Nanobody variants against the Bacillaceae manganese transport regulator

Target, the manganese transport regulator: MASPSEEKYLEEIYYAVLKNGYTSVTEMAISLNVSVSSVTKMVQKLSKEGYLYYKRYEKIRMTEKGLLKGETLAYNHQILEEFFHLIELDKDQIPQEVANIEYHISGNAVSKIRDFISKEKYEVN

Starting nanobody, numbered sequentially along the chain: QVQLQESGGGLVQAGGSLRLSCAASGSLTNLKAMGWYRQAPGKQRELVAAILTLGVKKYANSVKGRFTISRDNAANTVYLQMNSLKPEDTAVYYCNVELYAGGLHSENYWGQGTQVTVSS

This is the structural model for those sequences.
């Protein structure tokens, strides 16, 4: 349903909302390194799709649908990061490698990776 | 927003054991890792051990087989069991909590540090 670009915004908004209860267009523009106009257009779209509460010039908050989606995306991020640690990818590269794939991998594939991690009691360097 | 309290350091003879504890309080939403770093005089702070949210454990090569990290999730407390201690393990040991902060960013919180001194 949500596109990779939409998911990137939703995950970033989710972390900010968990920390502060809300966020802003300006904060998201900085965090995502995009223009304020791009953020405004995307948050209006996400609000229309039922993920956000947003009115122009006001703070951004998440709906229940938005929070559930953000929670799923954040959990998938954790799973992929731990997987790359488990297979001993160079630690400096792990954040970027997760970022490269996390919005393009299916929930089923991530679930299988989680199951693999849980079965293996690993100690890595 | 996260506060860390270390304990368990001290002076021990080579071959001895110590157990470090670190209790975390505050908001641990989006926890990435809990663990231990150390810094000897004149050296850079280095990872000793970490435990990730799903239970994957990481160790520095120099401590593997001698140190064991564990976590009590109910108490938000991480432990480092240090066995077969060597003079080279002498350092200030810092508890670390790492939280996801979006994008490629994380937030790191540090304890005050606890001195471990291993005499020959």
């Amino acid at each position: 349903m949500a596109s990779p670009s939409e998911e990137k915004y939703l995950e970033e908004i989710y972390y900010a909302v968990l920390k502060n209860g809300y966020t802003s267009v300006t904060e998201m523009a900085i965090s995502l390194n995009v223009s304020v106009s791009s953020v405004t257009k995307m948050v209006q779209k996400l609000s229309k799709e039922g993920y956000l509460y947003y009115k122009r010039y006001e703070k951004i908050r998440m709906t229940e649908k938005g929070l559930l989606k953000g929670e799923t995306l954040a959990y998938n991020h954790q799973i992929l990061e731990e997987f790359f640690h488990l297979i001993e990818l160079d630690k400096d590269q792990i954040p970027q490698e997760v970022a490269n794939i996390e919005y393009h991998i299916s929930g089923n594939a991530v679930s299988k990776i989680r199951d693999f991690i849980s079965k293996e009691k690993y100690e890595v360097n | 927003q996260v506060q860390l309290q270390e304990s368990g350091g001290g002076l021990v003879q080579a071959g001895g054991s110590l157990r470090l504890s670190c209790a975390a309080s505050g908001s641990l939403t989006n926890l990435k890792a809990m663990g231990w770093y150390r810094q000897a005089p004149g050296k850079q702070r280095e990872l000793v051990a970490a435990i990730l949210t799903l239970g994957v454990k990481k160790y520095a090569n120099s401590v593997k087989g001698r140190f064991t990290i564990s976590r009590d999730n109910a108490a938000n407390t991480v432990y480092l069991q240090m066995n077969s201690l060597k003079p080279e393990d002498t350092a200030v040991y810092y508890c670390n909590v790492e939280l996801y902060a979006g994008g490629l960013h994380s937030e790191n919180y540090w304890g005050q540090g606890t001195q471990v001194t291993v005499s020959s």

Every structure and binding outcome here is a prediction from modeled complexes, and none is a measurement.

Variant 1. N30Y changes the binder's Asn30, in CDR1, which rests against the target's Tyr15. The predicted consequence is weakened binding, so the starting design remains the parent, the design to beat. The variant has no reliable placement on the target, leaving the cause open, though a rigid aromatic ring may be too bulky beside Tyr15.

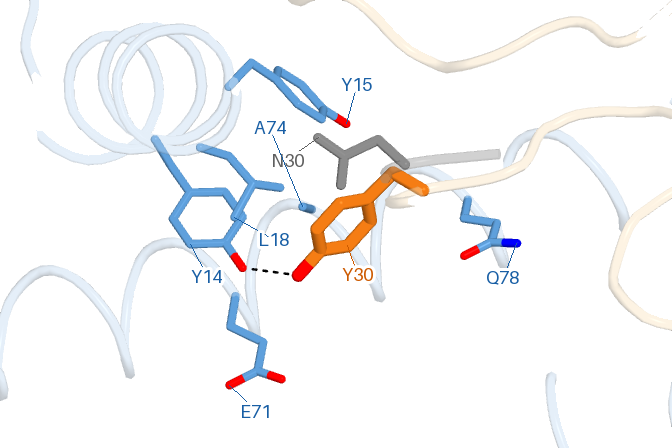
N30Y near the target's Tyr14, Tyr15 and Leu18, with the old side chain gray, the new one orange and target residues blue. The close-ups each come from a single predicted structure, whose polar contacts are dashed; only those that persist from model to model count as bonds in the text.

Variant 2. G55P replaces the binder's Gly55, a CDR2 residue that only grazes the target's Glu82. Binding drops sharply in the model, and the change is discarded. No trustworthy complex emerges. Glycine allows backbone angles that proline forbids, so the loop may lose the shape it needs.

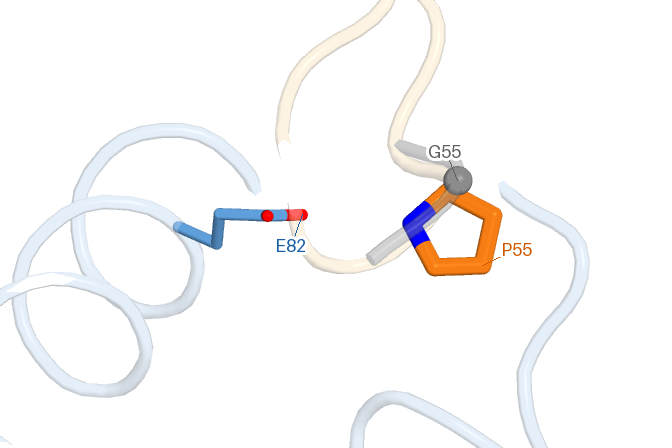
G55P laid onto the parent's pose, beside the target's Glu82.

Variant 3. G55I puts a branched hydrocarbon at that same glycine by the target's Glu82. If it is introduced, binding is predicted to weaken greatly, so the parent stands. The docking is again uncertain. With two quite different replacements faring badly, the position probably needs glycine's flexibility or its lack of a side chain.

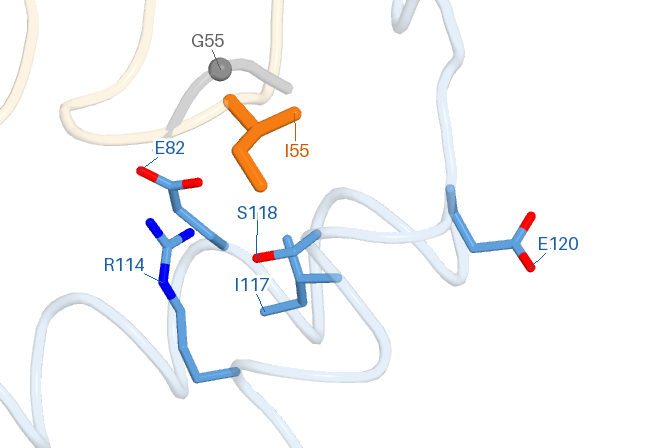
G55I with the target's Glu82, Arg114 and Ile117.

Variant 4. L52S and V56P come together in CDR2, where the binder's Leu52 packs against the target's Glu82 and His85, and Val56 lightly brushes Glu82, Ile117, Tyr122 and Val124. Computed against the parent, the outcome is strongly negative, and neither is kept. The model cannot place this variant with confidence. Serine removes packing surface and proline constrains the backbone, and either could be responsible.

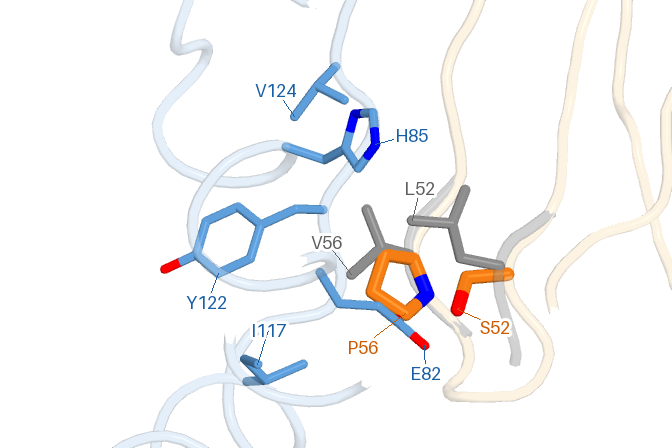
L52S and V56P laid onto the parent's pose, near the target's Glu82, His85 and Tyr122.

Variant 5. G102V adds a side chain to the binder's Gly102, in CDR3, which is in marginal contact with the target's Glu12 and Tyr15. The change is expected to lower affinity and is left behind. There is no dependable pose to inspect, but valine could crowd the target or distort the loop's turn.

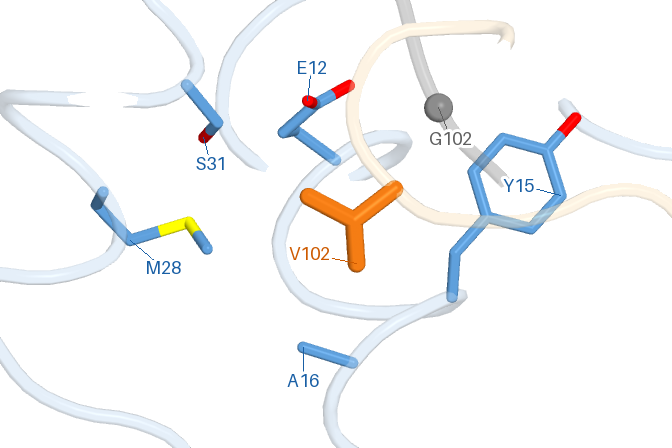
G102V near the target's Glu12, Tyr15 and Ala16.

Variant 6. Y100F and L104F both alter CDR3. The binder's Tyr100 lies against the target's Tyr15, His77, Gln78 and Glu81, while Leu104 touches Pro95. This variant is predicted to bind less avidly than the parent, which stays. Its position on the target is unresolved. Losing a hydroxyl among polar neighbors might hurt, as might extra bulk at Pro95, but the two effects cannot be separated.

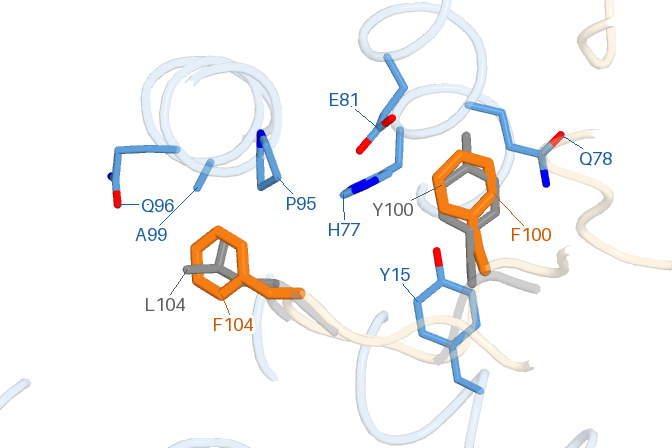
Y100F and L104F with the target's Tyr15, His77, Glu81 and Pro95.

Variant 7. L54F and G55R enlarge adjacent CDR2 residues. The binder's Leu54 nestles against the target's Tyr75, Ile79, Glu82 and Ile117 and hydrogen bonds to Glu82 through its backbone, while Gly55 skims Glu82. The predicted consequence is much weaker binding, and the pair is dropped. No convincing pose is found. Losing Gly55 could suffice, given the earlier results, so this says little about phenylalanine at 54.

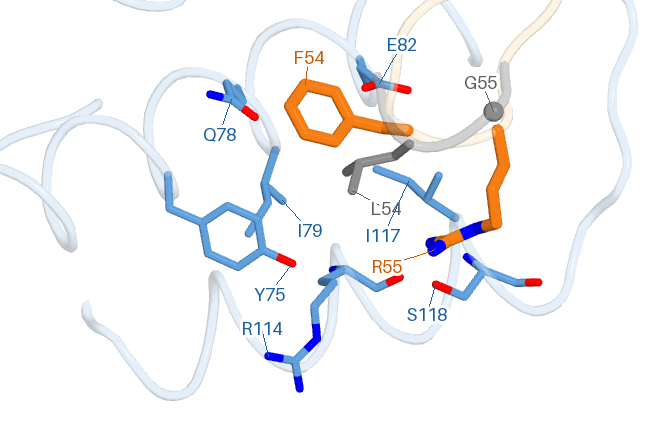
L54F and G55R laid onto the parent's pose, near the target's Tyr75, Ile79, Glu82 and Arg114.

Variant 8. L54K changes only the binder's Leu54, with its contacts to the target's Tyr75, Ile79, Glu82 and Ile117. Modeled binding falls steeply, so leucine stays. The complex is too uncertain to read. Lysine might seem a good partner for Glu82, but it probably brings a charge into a largely hydrophobic patch that suits leucine.

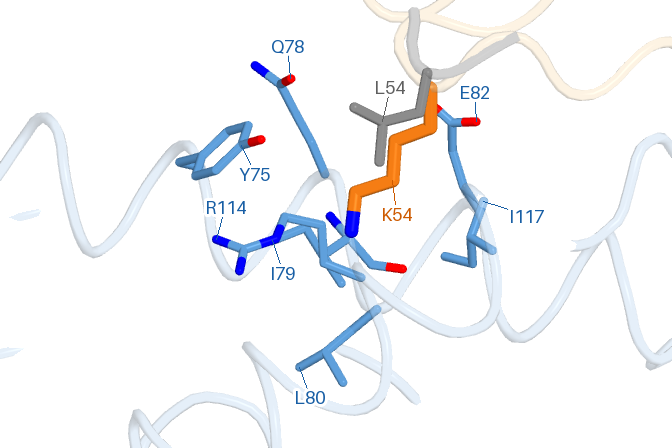
L54K laid onto the parent's pose, among the target's Tyr75, Ile79, Glu82 and Ile117.

Variant 9. G103S modifies the binder's Gly103, in CDR3, whose backbone hydrogen bonds to the target's Glu12. With it, binding is predicted to improve greatly, and this becomes the parent. Ser103 keeps that bond, adds one from its hydroxyl to Glu12, and gains a backbone bond to the target's His77. Elsewhere, the binder's Leu31 and Gly55 form backbone bonds to the target's Gln78 and Glu82, respectively. The binder's Leu54 trades Ile117 for Gln78, and its Lys57 loses a backbone bond to Tyr122. A small hydrogen bond donor suits the glutamate and plausibly anchors CDR3, letting the other loops resettle.

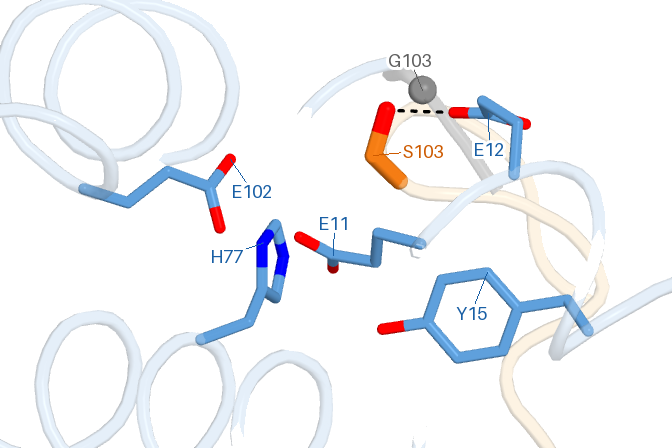
G103S with the target's Glu12, Tyr15 and His77.

Variant 10. L54P places proline at the binder's Leu54, now packed against the target's Gln78, Ile79 and Glu82 with a backbone bond to Glu82. The computed outcome against the parent is strongly negative, and the change is rejected. Pro54 still touches Ile79 and Glu82 but loses Gln78 and the bond. Also gone are the binder's Thr53 bond to Glu82, Leu31 bond to Gln78 and Val56 contact with Leu86. Proline has no amide hydrogen to donate, which likely unsettles the loop's grip on Glu82.

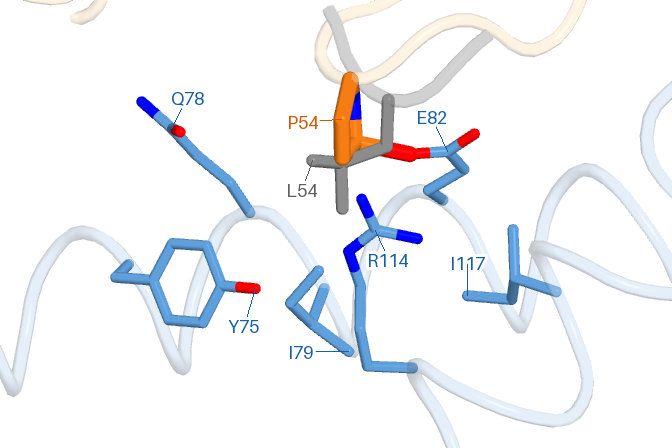
L54P with the target's Gln78, Ile79 and Glu82.

Variant 11. S103F replaces the binder's Ser103, which hydrogen bonds to the target's Glu12 and His77. It is expected to lower affinity, so serine stays. Phe103 retains the backbone bond to Glu12 and packs against Glu12 and the target's Ala99, but the hydroxyl bond and the His77 bond disappear, as do the contacts that the binder's Leu31, Leu54 and Gly55 gained with serine. Added packing apparently cannot replace the polar fit.

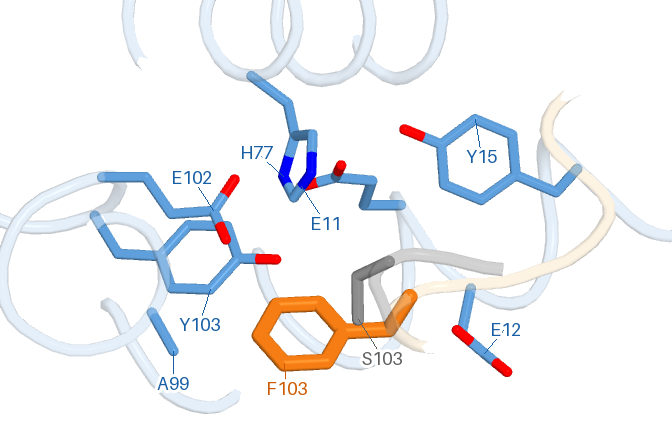
S103F with the target's Glu12, His77 and Ala99.

Variant 12. L52I and L54T replace the binder's Leu52, which sits on the target's Glu82 and His85, and Leu54, which sits on Gln78, Ile79 and Glu82. The variant is predicted to bind far less avidly than the parent and goes no further. Ile52 touches only His85, while Thr54 hydrogen bonds to Glu82 but loses leucine's packing and backbone bond. The binder's Asn30 gains contact with Leu18, but its Leu31, Thr53 and Val56 lose their holds on Gln78, Glu82 and Leu86. Side chains that branch close to the backbone may cover this surface poorly, though neither change is isolated.

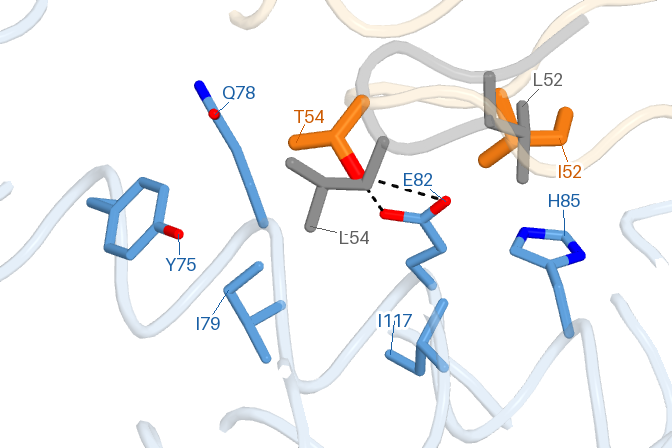
L52I and L54T with the target's Ile79, Glu82 and His85.

Variant 13. Y59F removes the hydroxyl from the binder's Tyr59, in CDR2, which in this parent only brushes the target's Glu123, Val124 and Asn125. The predicted consequence is preserved binding, and the parent is unchanged. Phe59 packs against Glu123 and pairs backbone to backbone with Val124. These contacts with the target's tail seem to add little, and the hydroxyl looks dispensable.

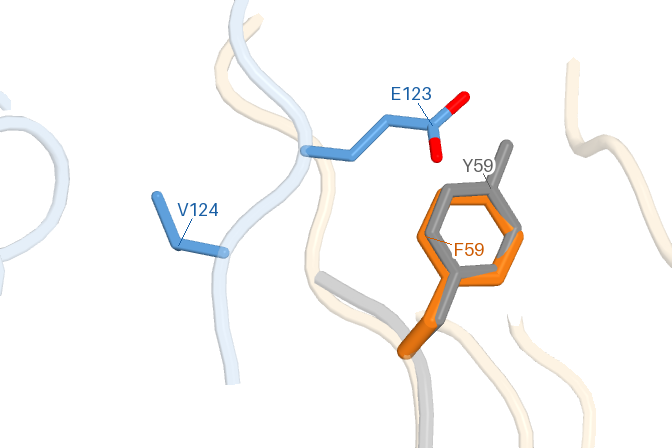
Y59F beside the target's Glu123 and Val124.

Variant 14. L52F puts an aromatic ring in place of the binder's Leu52, over the target's Glu82 and His85. Binding rises in the model, making this the new parent. Phe52 keeps both partners, while the binder's Asn30 picks up the target's Leu18 and its Lys32 packs against Glu81. A broad, flat ring probably covers the histidine and the glutamate's carbon chain better than leucine does.

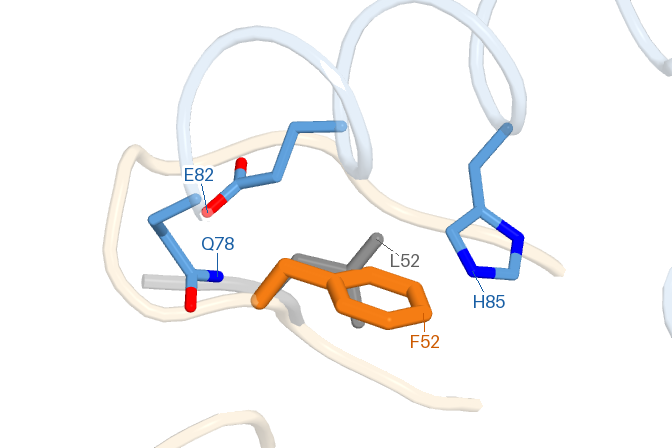
L52F with the target's Gln78, Glu82 and His85.

Variant 15. T29I changes the binder's Thr29, in CDR1, which leans on the target's Leu18. If it is introduced, predicted binding stays about the same, so threonine is retained. Ile29 also touches Leu18, but the binder's Asn30 stops doing so. The more hydrophobic side chain may merely take over part of its neighbor's job.

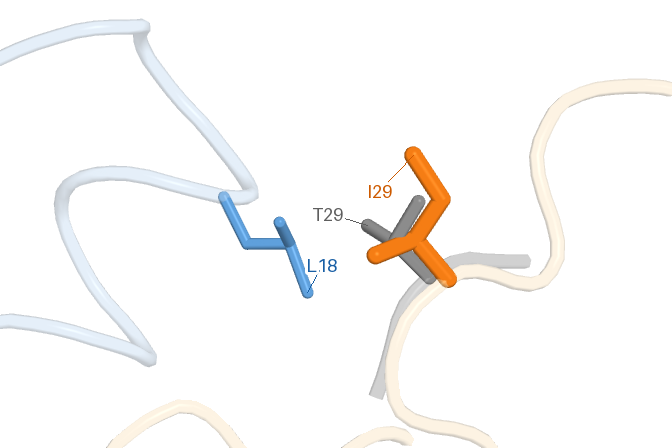
T29I beside the target's Leu18.

Variant 16. V56L lengthens the binder's Val56, which now packs against the target's Glu82 and Leu86 and bonds to Glu82 through its backbone. Computed against the parent, the outcome is flat, and valine stays. Leu56 keeps those contacts and reaches the target's His85, Tyr122 and Val124, while the binder's Tyr100 loses its packing on Glu81. That loss may offset the gain, or the extra contacts may be worth little.

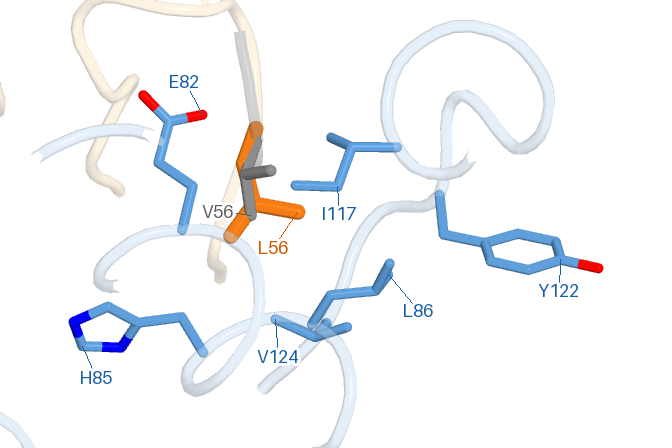
V56L with the target's Glu82, His85, Leu86, Tyr122 and Val124.

Variant 17. N30D and G55R introduce charges into separate loops. The binder's Asn30 packs against the target's Tyr15 and Leu18 and hydrogen bonds to the Tyr15 backbone, while Gly55 has a backbone bond to Glu82. The pair is expected to lower affinity substantially and is not kept. No reliable binding mode appears. The result fits the other Gly55 replacements, so aspartate's own effect remains unknown.

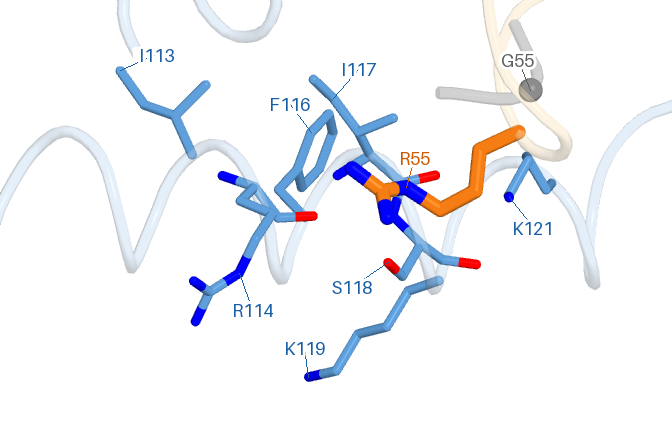
G55R laid onto the parent's pose, near the target's Arg114, Ile117 and Lys121.

Variant 18. N30L and K58R replace the binder's Asn30, with those same contacts to the target's Tyr15 and Leu18, and Lys58, in CDR2, which scarcely reaches the target's His85. This variant is predicted to bind more avidly than the parent, and both changes are kept. Leu30 gives up the hydrogen bond but packs against Tyr15, Leu18 and Lys19. Arg58 hydrogen bonds to His85 and the target's Leu89 backbone, and packs against His85, Glu88 and Lys91. The binder's Lys64 gains a salt bridge to Glu88 and its Val56 reaches His85, although Gly55 and Val56 lose their backbone bonds to Glu82 and Tyr100 leaves Gln78. Leucine plausibly fits the hydrophobic patch without tyrosine's bulk, and arginine offers more reach and hydrogen bond donors than lysine, but the credit cannot be divided.

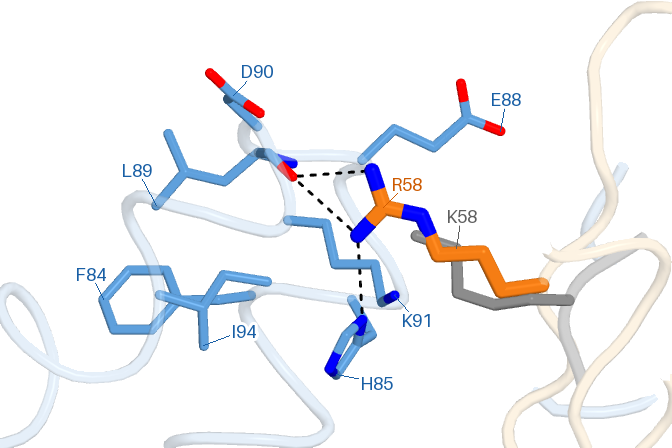
K58R with the target's His85, Glu88, Leu89 and Lys91.

The best design overall carries G103S, L52F, N30L and K58R. It has a confidently modeled interface and is predicted to bind far better than the starting nanobody.

Final sequence: QVQLQESGGGLVQAGGSLRLSCAASGSLTLLKAMGWYRQAPGKQRELVAAIFTLGVKRYANSVKGRFTISRDNAANTVYLQMNSLKPEDTAVYYCNVELYAGSLHSENYWGQGTQVTVSS

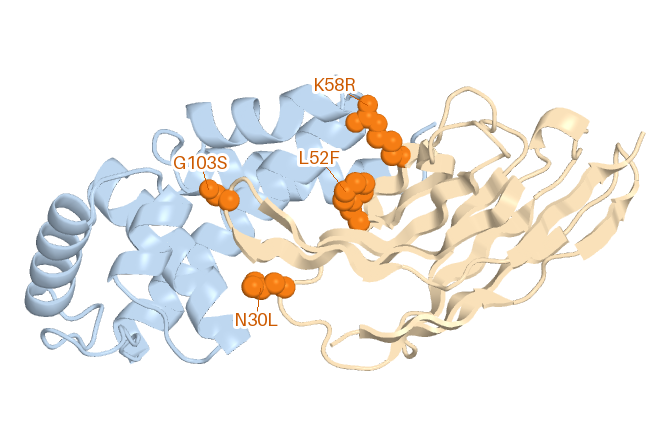
The whole final complex, with the target pale blue, the binder pale orange and side chains that differ from the start as orange spheres.

For this target, the predictions favor a CDR2 fitted closely to the helix running from Tyr75 to Leu86. That means an aromatic binder residue at 52 over the target's Glu82 and His85, leucine at 54 against Tyr75, Gln78, Ile79 and Glu82, and backbone bonds from 53 and 54 to Glu82. Position 55 is best left as glycine, while 56 accepts valine or leucine.

In CDR3, they favor a small hydrogen bond donor, serine, at 103 facing the target's Glu12. The best design also retains the binder's Tyr100 against Tyr15, His77 and Glu81, and Leu104 on Pro95. Salt bridges join the binder's Lys32, Lys64 and Glu107 to the target's Glu81, Glu88 and Lys19, respectively, though none is tested directly. Leucine at binder position 30 and arginine at 58 are favored as a pair.

The predictions argue against charge or proline at binder position 54, replacing Gly55, valine at 102, and aromatic bulk at 30 or 103. Extra contact with the target's tail, from 56 or 59, brings no predicted benefit.